The binder covers a patch on a possible ribosomal-protein-alanine acetyltransferase where a helix lies beside strands and loops, mixing hydrophobic side chains with polar and charged ones.

Target sequence: MMKIYETDRLHLREIDESYAEKVLQYYDRNREFLKAWEEYRPEGFFTLDYQKKKLQKDRKEFAEGKIIRLWIFKKGDDTKIIGCISFNLIVRGIYQSCVLSYKLDKEELNKGYTTEALRKAIQVAFGEFQLHRIEAPIMPRNLASIQVVTKIGFQYEGVSRKMLMVNGVWEDHMRWVLLNE

The starting design is a 93-residue minibinder that meets this surface mainly through helix 1, with a contribution from helix 3.

Starting sequence: GLEPAEKEELFQAMLDDIVAIMRAQQAIQKAQKTDGEDDAEAAKKLKEAKEAHAHFEKLAKASGDPDKLNYLAQPKDFLKDVTQMPKDLMASR

Modelled complex:
């Protein structure tokens, strides 16, 4: 049974390949908005076939405990994806750690949706999935993202030099960390 | 042209300023929840954030670095946003 979580205004859902068209529509609507902040877009990214295959892979990796990926919908509108929250690079054993990424629809900004969704997703990651440490790598110039995670309670631990390639450039990232305490 | 060591110092100084501003946001948020118990700590952090914001603007203007100039193109009143923002106003990523 695929995971569904609820907040006051949102559903956070694990989805399968039957959502590929909705996912493609989300990426197409936000193509230019997300370009400056996305790590990688392979050839074919904006095709239905690519998104279907990616969702199939995501479902398998979610079931295997390698990721947690929850797509954001407004309550009462389960046909339009407005964002995504992902806990990637899950490492168990002595680590119990992951790497957080998230994004929202450009037309849904400034409504508190990201904070609302993140608080619930983190509760799930710490509670149901028993993770201990969530790292959010954020480029210094992405002040909006830094403010979101600091509002939630993330603490700064330092900079990782040239950590991720973003829009063709290896970028420094500040490490913002939340612990399950 | 700045030397590599000077570029690194400027980069680290700007990161320290960002952190000081964000710590003020956290302190203000905490003081709002504790009915004045943490007001002195919040006031101290706000003073440090105002100094950090002024310092960051000075460094950004002097640097000529496109990434630092992009910071200035973000929400105009960055310090105002930290000190006067309701809890859920900031845009997401």
């Amino acid at each position: 049974m695929m995971k569904i979580y609820e907040t006051d205004r949102l559903h956070l859902r694990e989805i399968d390949e039957s959502y590929a068209e909705k996912v493609l529509q989300y990426y197409d609507r936000n193509r230019e908005f997300l370009k400056a902040w996305e790590e990688y877009r392979p050839e074919g990214f904006f095709t239905l076939d690519y998104q279907k295959k990616k969702l199939q892979k995501d479902r398998k990796e979610f079931a295997e405990g390698k990721i947690i990926r929850l797509w954001i919908f407004k309550k009462g509108d389960d046909t339009k994806i407005i964002g995504c929250i992902s806990f990637n690079l899950i490492v168990r054993g002595i680590y119990q750690s992951c790497v957080l990424s998230y994004k929202l629809d450009k037309e849904e900004l400034n409504k508190g949706y990201t904070t609302e969704a993140l608080r619930k997703a983190i509760q799930v990651a710490f509670g149901e999935f028993q993770l201990h440490r969530i790292e959010a790598p954020i480029m210094p110039r992405n002040l909006a993202s830094i403010q979101v995670v600091t509002k939630i309670g993330f603490q700064y631990e330092g900079v990782s030099r040239k950590m991720l390639m973003v829009n063709g450039v290896w970028e420094d990232h500040m490490r913002w960390v939340l612990l399950n305490e | 042209g700045l030397e590599p060591a000077e570029k690194e110092e400027l980069f680290q100084a700007m990161l320290d300023d960002i952190v000081a501003i964000m710590r003020a946001q956290q302190a203000i948020q905490k003081a709002q929840k504790t009915d004045g118990e943490d007001d002195a700590e919040a006031a101290k952090k706000l003073k440090e954030a105002k100094e950090a914001h002024a310092h960051f603007e000075k460094l950004a203007k002097a640097s000529g670095d496109p990434d630092k100039l992009n910071y200035l193109a973000q929400p105009k009143d960055f310090l105002k946003d930290v000190t006067q923002m309701p809890k859920d106003l900031m845009a997401s990523r």

Every structure and binding outcome here comes from computation, not from experiment. Each candidate is made from the baseline, the best design so far, and compared with it.

## Candidate 1

Problem: What happens when Q29K in helix 1 and Q74R in helix 3 add positive charge?

Solution: Predicted binding is weaker, so the baseline stays. Binder Gln29 rests against target Lys151, and Gln74 grazes target Arg141 and Leu143, whereas the candidate cannot be placed reliably. Charge repulsion is plausible at either site, but neither substitution is tested alone.

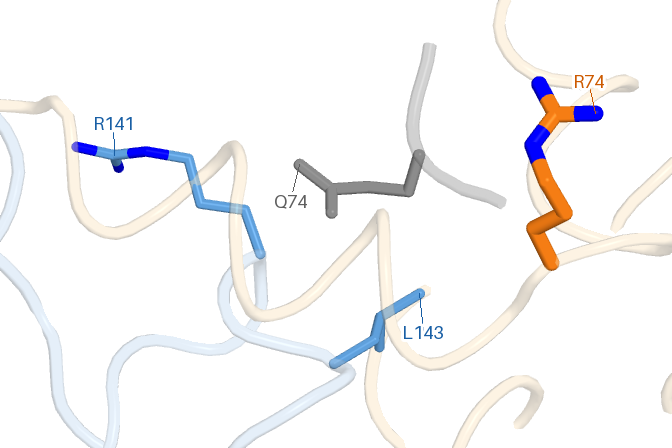
Q74R overlaid on the baseline pose near target Arg141 and Leu143, with the old side chain gray, the new one orange and target residues blue. Dashes in these pictures mark polar contacts in a single prediction; the text goes by what most predictions agree on, which may be fewer bonds.

## Candidate 2

Problem: How does an aromatic ring fare in helix 1, with Q25F?

Solution: Predicted binding is about the same, and the baseline stands. Gln25 only brushes target Gln147, Thr150 and Lys151, while Phe25 packs against Gln147. Other helix 1 contacts are both gained and lost, perhaps cancelling out.

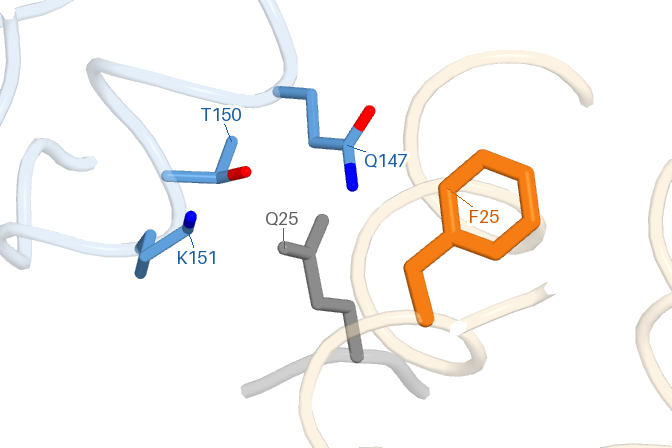
Q25F beside target Gln147, Thr150 and Lys151.

## Candidate 3

Problem: What follows from pairing F11Y and M14F in helix 1?

Solution: This candidate is more likely to bind, by the model, and becomes the baseline. Phe11 touches target Pro140 and Asp172; Tyr11 stays against Asp172 and adds a hydrogen bond to it. Phe14 now covers Pro140, where Met14 has no consistent contact. Binder Ile18 also gains target Pro140 and Ile146, and Gln25 hydrogen-bonds to target Gln147. Either substitution could contribute.

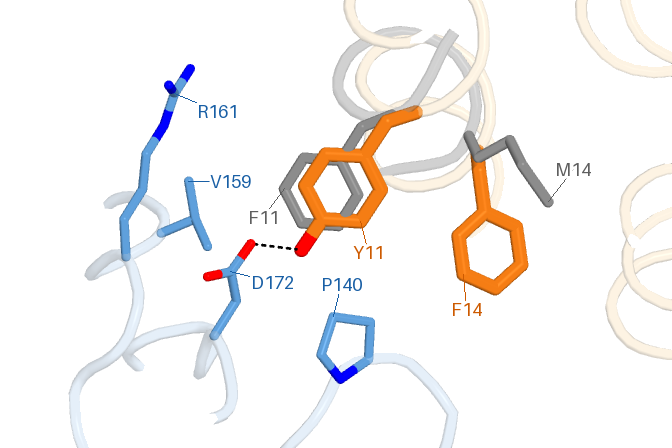
F11Y and M14F with target Pro140, Val159, Arg161 and Asp172.

## Candidate 4

Problem: What does I18Y do in the middle of helix 1?

Solution: Predicted binding is far weaker. Ile18 nestles among target Pro140, Leu143, Ile146 and Met174, and with tyrosine no dependable pose emerges. This hydrophobic hollow may not accommodate the ring or its hydroxyl.

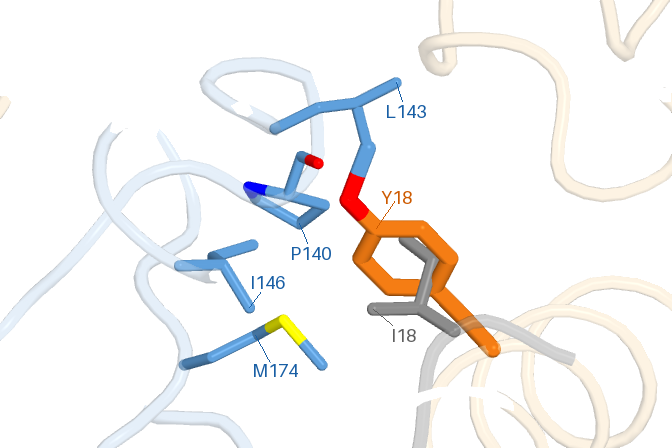
I18Y among target Pro140, Leu143, Ile146 and Met174.

## Candidate 5

Problem: L15V shortens a hydrophobic side chain in helix 1. With what result?

Solution: By the model, the candidate is less likely to bind. Leu15 spans target Pro140, Val159 and Met174, but Val15 reaches only Val159. Leucine's extra length probably buries more nonpolar surface, and it stays.

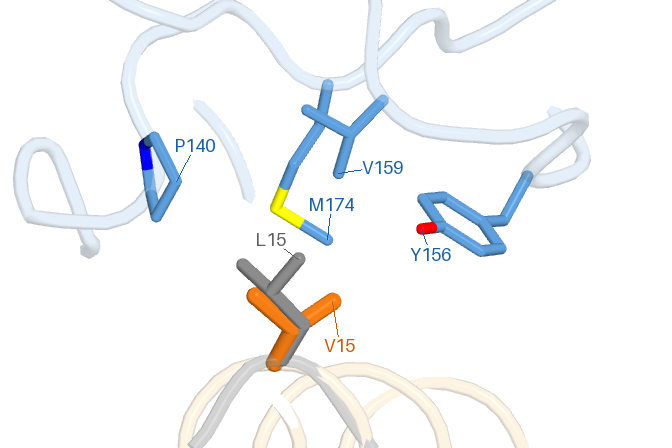
L15V near target Pro140, Tyr156, Val159 and Met174.

## Candidate 6

Problem: What if Y11V in helix 1 and F78Q in helix 3 replace two aromatics?

Solution: The pair makes predicted binding much weaker. In the baseline, Tyr11 hydrogen-bonds to target Asp172 and Phe78 lies against target Leu143 and Gln147; the candidate's placement is uncertain. Losing either interaction could be responsible.

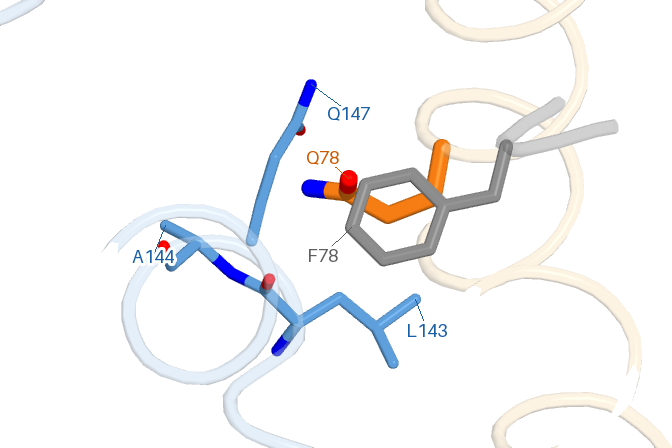
F78Q beside target Leu143, Ala144 and Gln147.

## Candidate 7

Problem: How does the interface respond to V19E in helix 1?

Solution: The design is far less likely to bind, by the model. Val19 sits against target Tyr156, and the glutamate version finds no convincing pose. Partly burying a charge against that ring is probably costly.

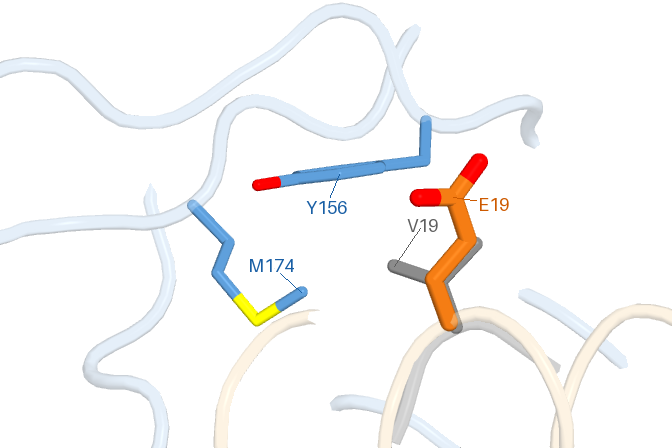
V19E next to target Tyr156 and Met174.

## Candidate 8

Problem: F14L and Q25W remove one aromatic from helix 1 and add another. What is the net effect?

Solution: Predicted binding is essentially unchanged, and neither substitution is kept. Leu14 loses the ring's contact with target Pro140. Trp25 trades a hydrogen bond to target Gln147 for packing across Gln147, Thr150 and Lys151. Gains and losses may balance.

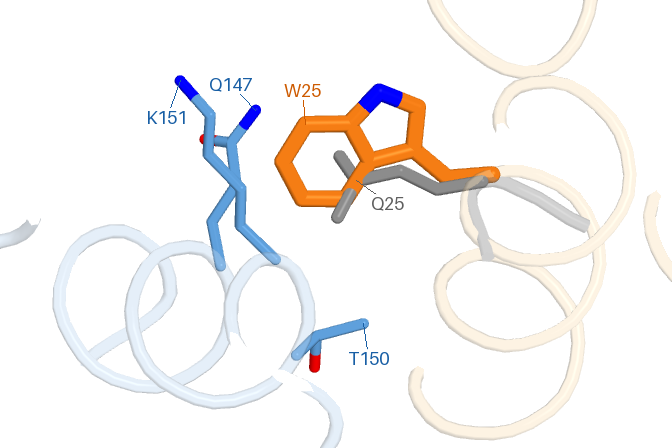
Q25W with target Gln147, Thr150 and Lys151.

## Candidate 9

Problem: What about I18F, a ring without a hydroxyl?

Solution: Predicted binding is again far weaker. Isoleucine's fit among target Pro140, Leu143, Ile146 and Met174 gives way to an unreliable pose. Since phenylalanine fares like tyrosine, bulk or shape is a likelier obstacle than the hydroxyl.

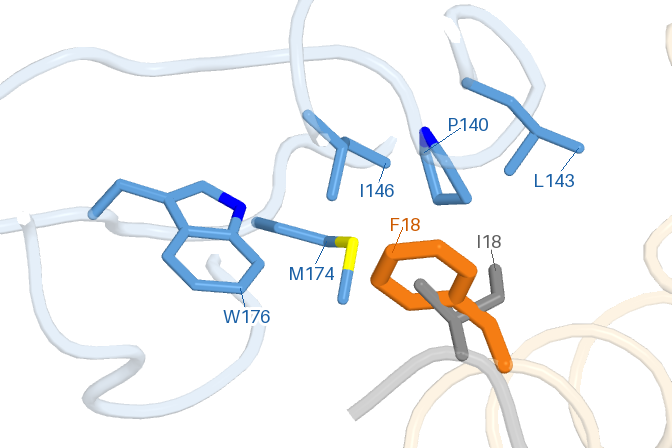
I18F among target Pro140, Leu143, Ile146, Met174 and Trp176.

## Candidate 10

Problem: M22S puts a small polar residue into helix 1. How does it compare?

Solution: Predicted binding is far stronger, giving a new baseline. Met22 touches target Ile146, Gln147, Thr150 and Trp176; Ser22 keeps the latter two and hydrogen-bonds to Thr150. The binder shifts: its Gln25 exchanges the Gln147 bond for contact with Thr150, Tyr11 keeps only its hydrogen bond to target Asp172, and Phe78 leaves target Leu143. The smaller side chain may let the helix seat more comfortably.

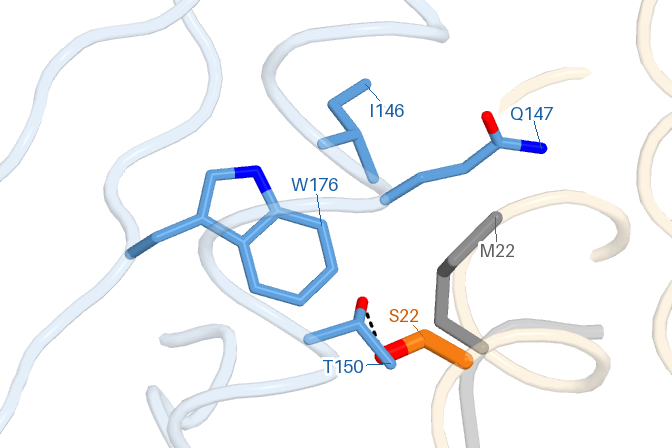
M22S with target Ile146, Gln147, Thr150 and Trp176.

## Candidate 11

Problem: What does a larger ring do in helix 3, with F78W?

Solution: The candidate is about as likely to bind, by the model, and is set aside. Phe78 contacts target Gln147, but the pose moves and Trp78 has no lasting partner. Binder Gln74 and Pro75 also leave target Leu143. In possible compensation, binder Leu89 meets target Ala144, Ala91 forms a backbone hydrogen bond with target Tyr102, and Arg93 forms a salt bridge with target Glu39.

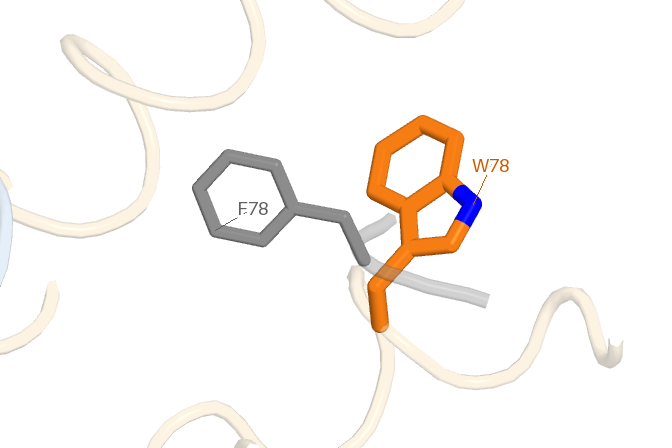
F78W, with the baseline binder overlaid on the new pose and no target residue near enough to draw.

## Candidate 12

Problem: Y11F restores the starting residue. What happens on this baseline?

Solution: Predicted binding becomes much weaker. Phenylalanine lacks the hydroxyl that bonds to target Asp172, and no trustworthy pose remains. The starting design docks with Phe11, so the bond may matter especially in the shifted pose, where it is Tyr11's remaining hold.

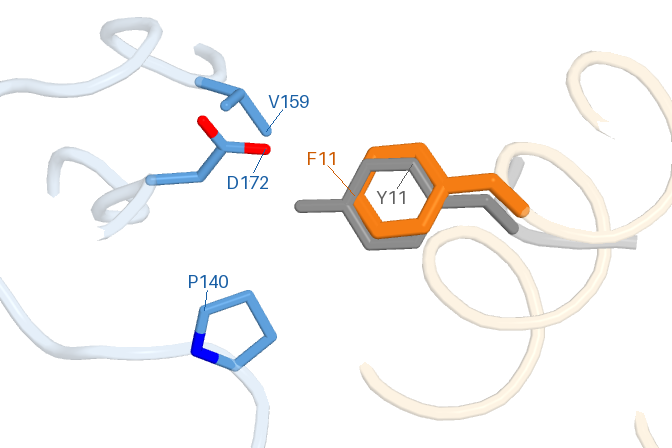
Y11F near target Pro140, Val159 and Asp172.

## Candidate 13

Problem: How does I18N, similar in size but polar, perform?

Solution: The model makes this candidate far less likely to bind. Ile18 lies against target Leu143, Ile146 and Met174, while the asparagine version cannot be positioned with confidence. An amide would probably shed water here without finding hydrogen-bond partners.

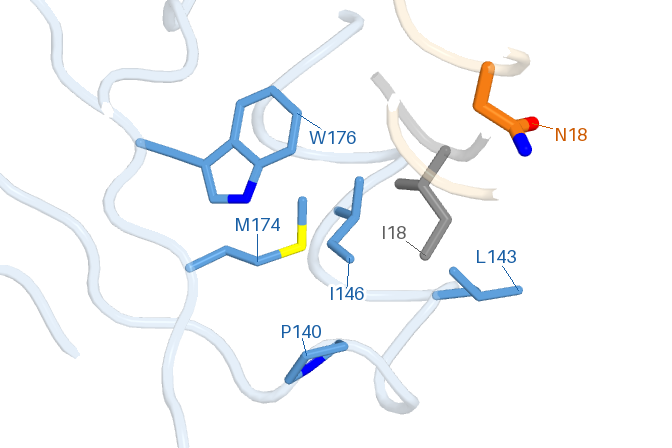
I18N overlaid on the baseline pose among target Pro140, Leu143, Ile146, Met174 and Trp176.

## Candidate 14

Problem: What comes of combining Q25H in helix 1 with F78W in helix 3?

Solution: Predicted binding is stronger, and both enter the baseline. His25 keeps glutamine's contact with target Thr150 and adds Lys151. Trp78 covers target Ile146, Gln147 and Thr150, where Phe78 reaches only Gln147. F78W alone is neutral, so histidine may help directly or let the tryptophan settle; Q25H is not tested alone.

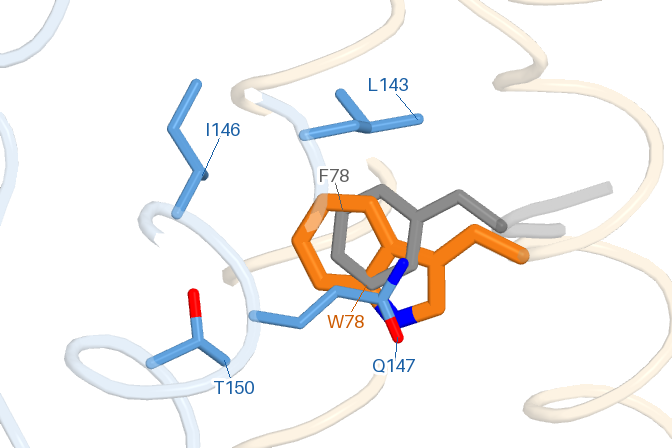
F78W beside target Leu143, Ile146, Gln147 and Thr150.

## Candidate 15

Problem: What does S22H, a larger hydrogen-bonding residue, do in helix 1?

Solution: Predicted binding is far weaker, so serine stays. His22 retains the hydrogen bond to target Thr150 and the packing against Thr150 and Trp176, and even bonds to the backbone of target Phe154. These contacts do not explain the drop. The pose shifts, however, and methionine also trails serine, suggesting that bulk is unwelcome.

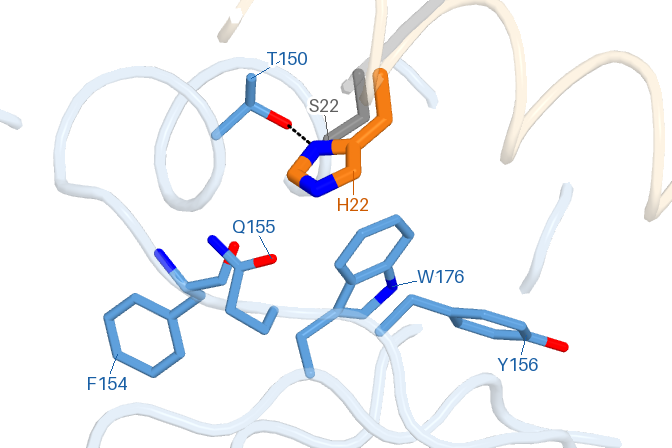
S22H with target Thr150, Phe154, Gln155, Tyr156 and Trp176.

## Candidate 16

Problem: What is the effect of P75L in helix 3?

Solution: The design is more likely to bind, by the model, and the substitution is kept. Both proline and leucine touch target Leu143, while binder Ile18 gains target Trp176. Leucine may fit better or relax the helix backbone, though the contacts alone leave the cause open.

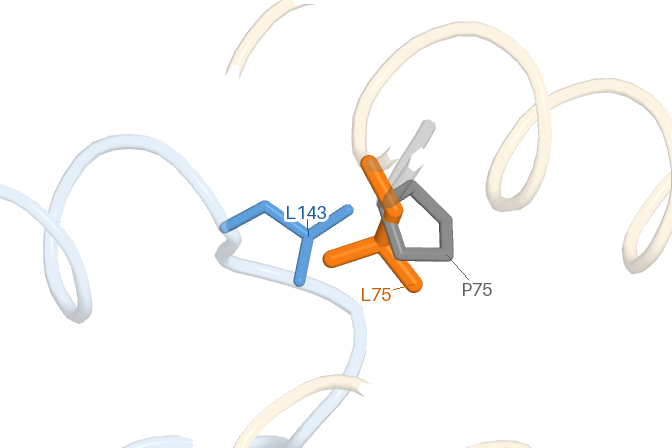
P75L next to target Leu143.

## What the predictions favor

Candidate 16 is the best design overall, carrying F11Y, M14F, M22S, Q25H, P75L and F78W. Its predicted binding is far stronger than the starting design's, and its interface is modelled with confidence.

Final sequence: GLEPAEKEELYQAFLDDIVAISRAHQAIQKAQKTDGEDDAEAAKKLKEAKEAHAHFEKLAKASGDPDKLNYLAQLKDWLKDVTQMPKDLMASR

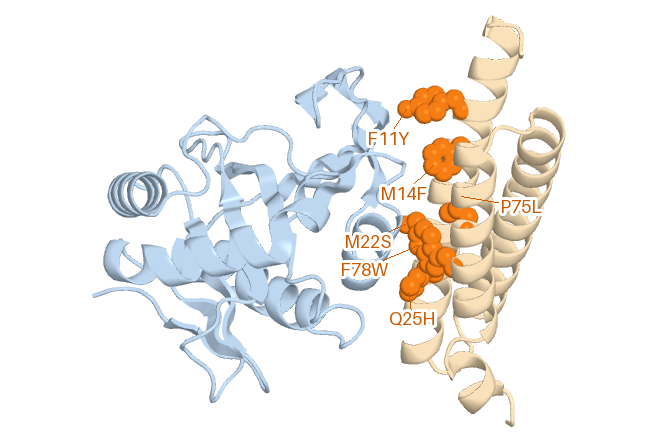
The final complex, with the target pale blue, the binder pale orange and side chains that differ from the start as orange spheres.

The predictions favor a hydrophobic center on binder helix 1: isoleucine at 18 in the hollow around target Leu143, Ile146 and Met174, leucine at 15 reaching target Pro140 and Met174, and valine at 19 against target Tyr156. Binder Phe14 also covers Pro140, though its own contribution is unresolved.

Hydrogen bonds flank this center, from tyrosine at 11 to target Asp172 and from a small serine at 22 to target Thr150. Binder Gln26 and Gln29 bond to the target's backbone, while position 25 tolerates several side chains. On helix 3, the model prefers leucine at 75 against target Leu143, and tryptophan at 78 when accompanied by binder His25.

The predictions argue against aromatic rings or a polar amide at 18, a shorter side chain at 15, negative charge at 19, bulk at 22, removing the hydroxyl at 11, and positive charges placed together at 29 and 74.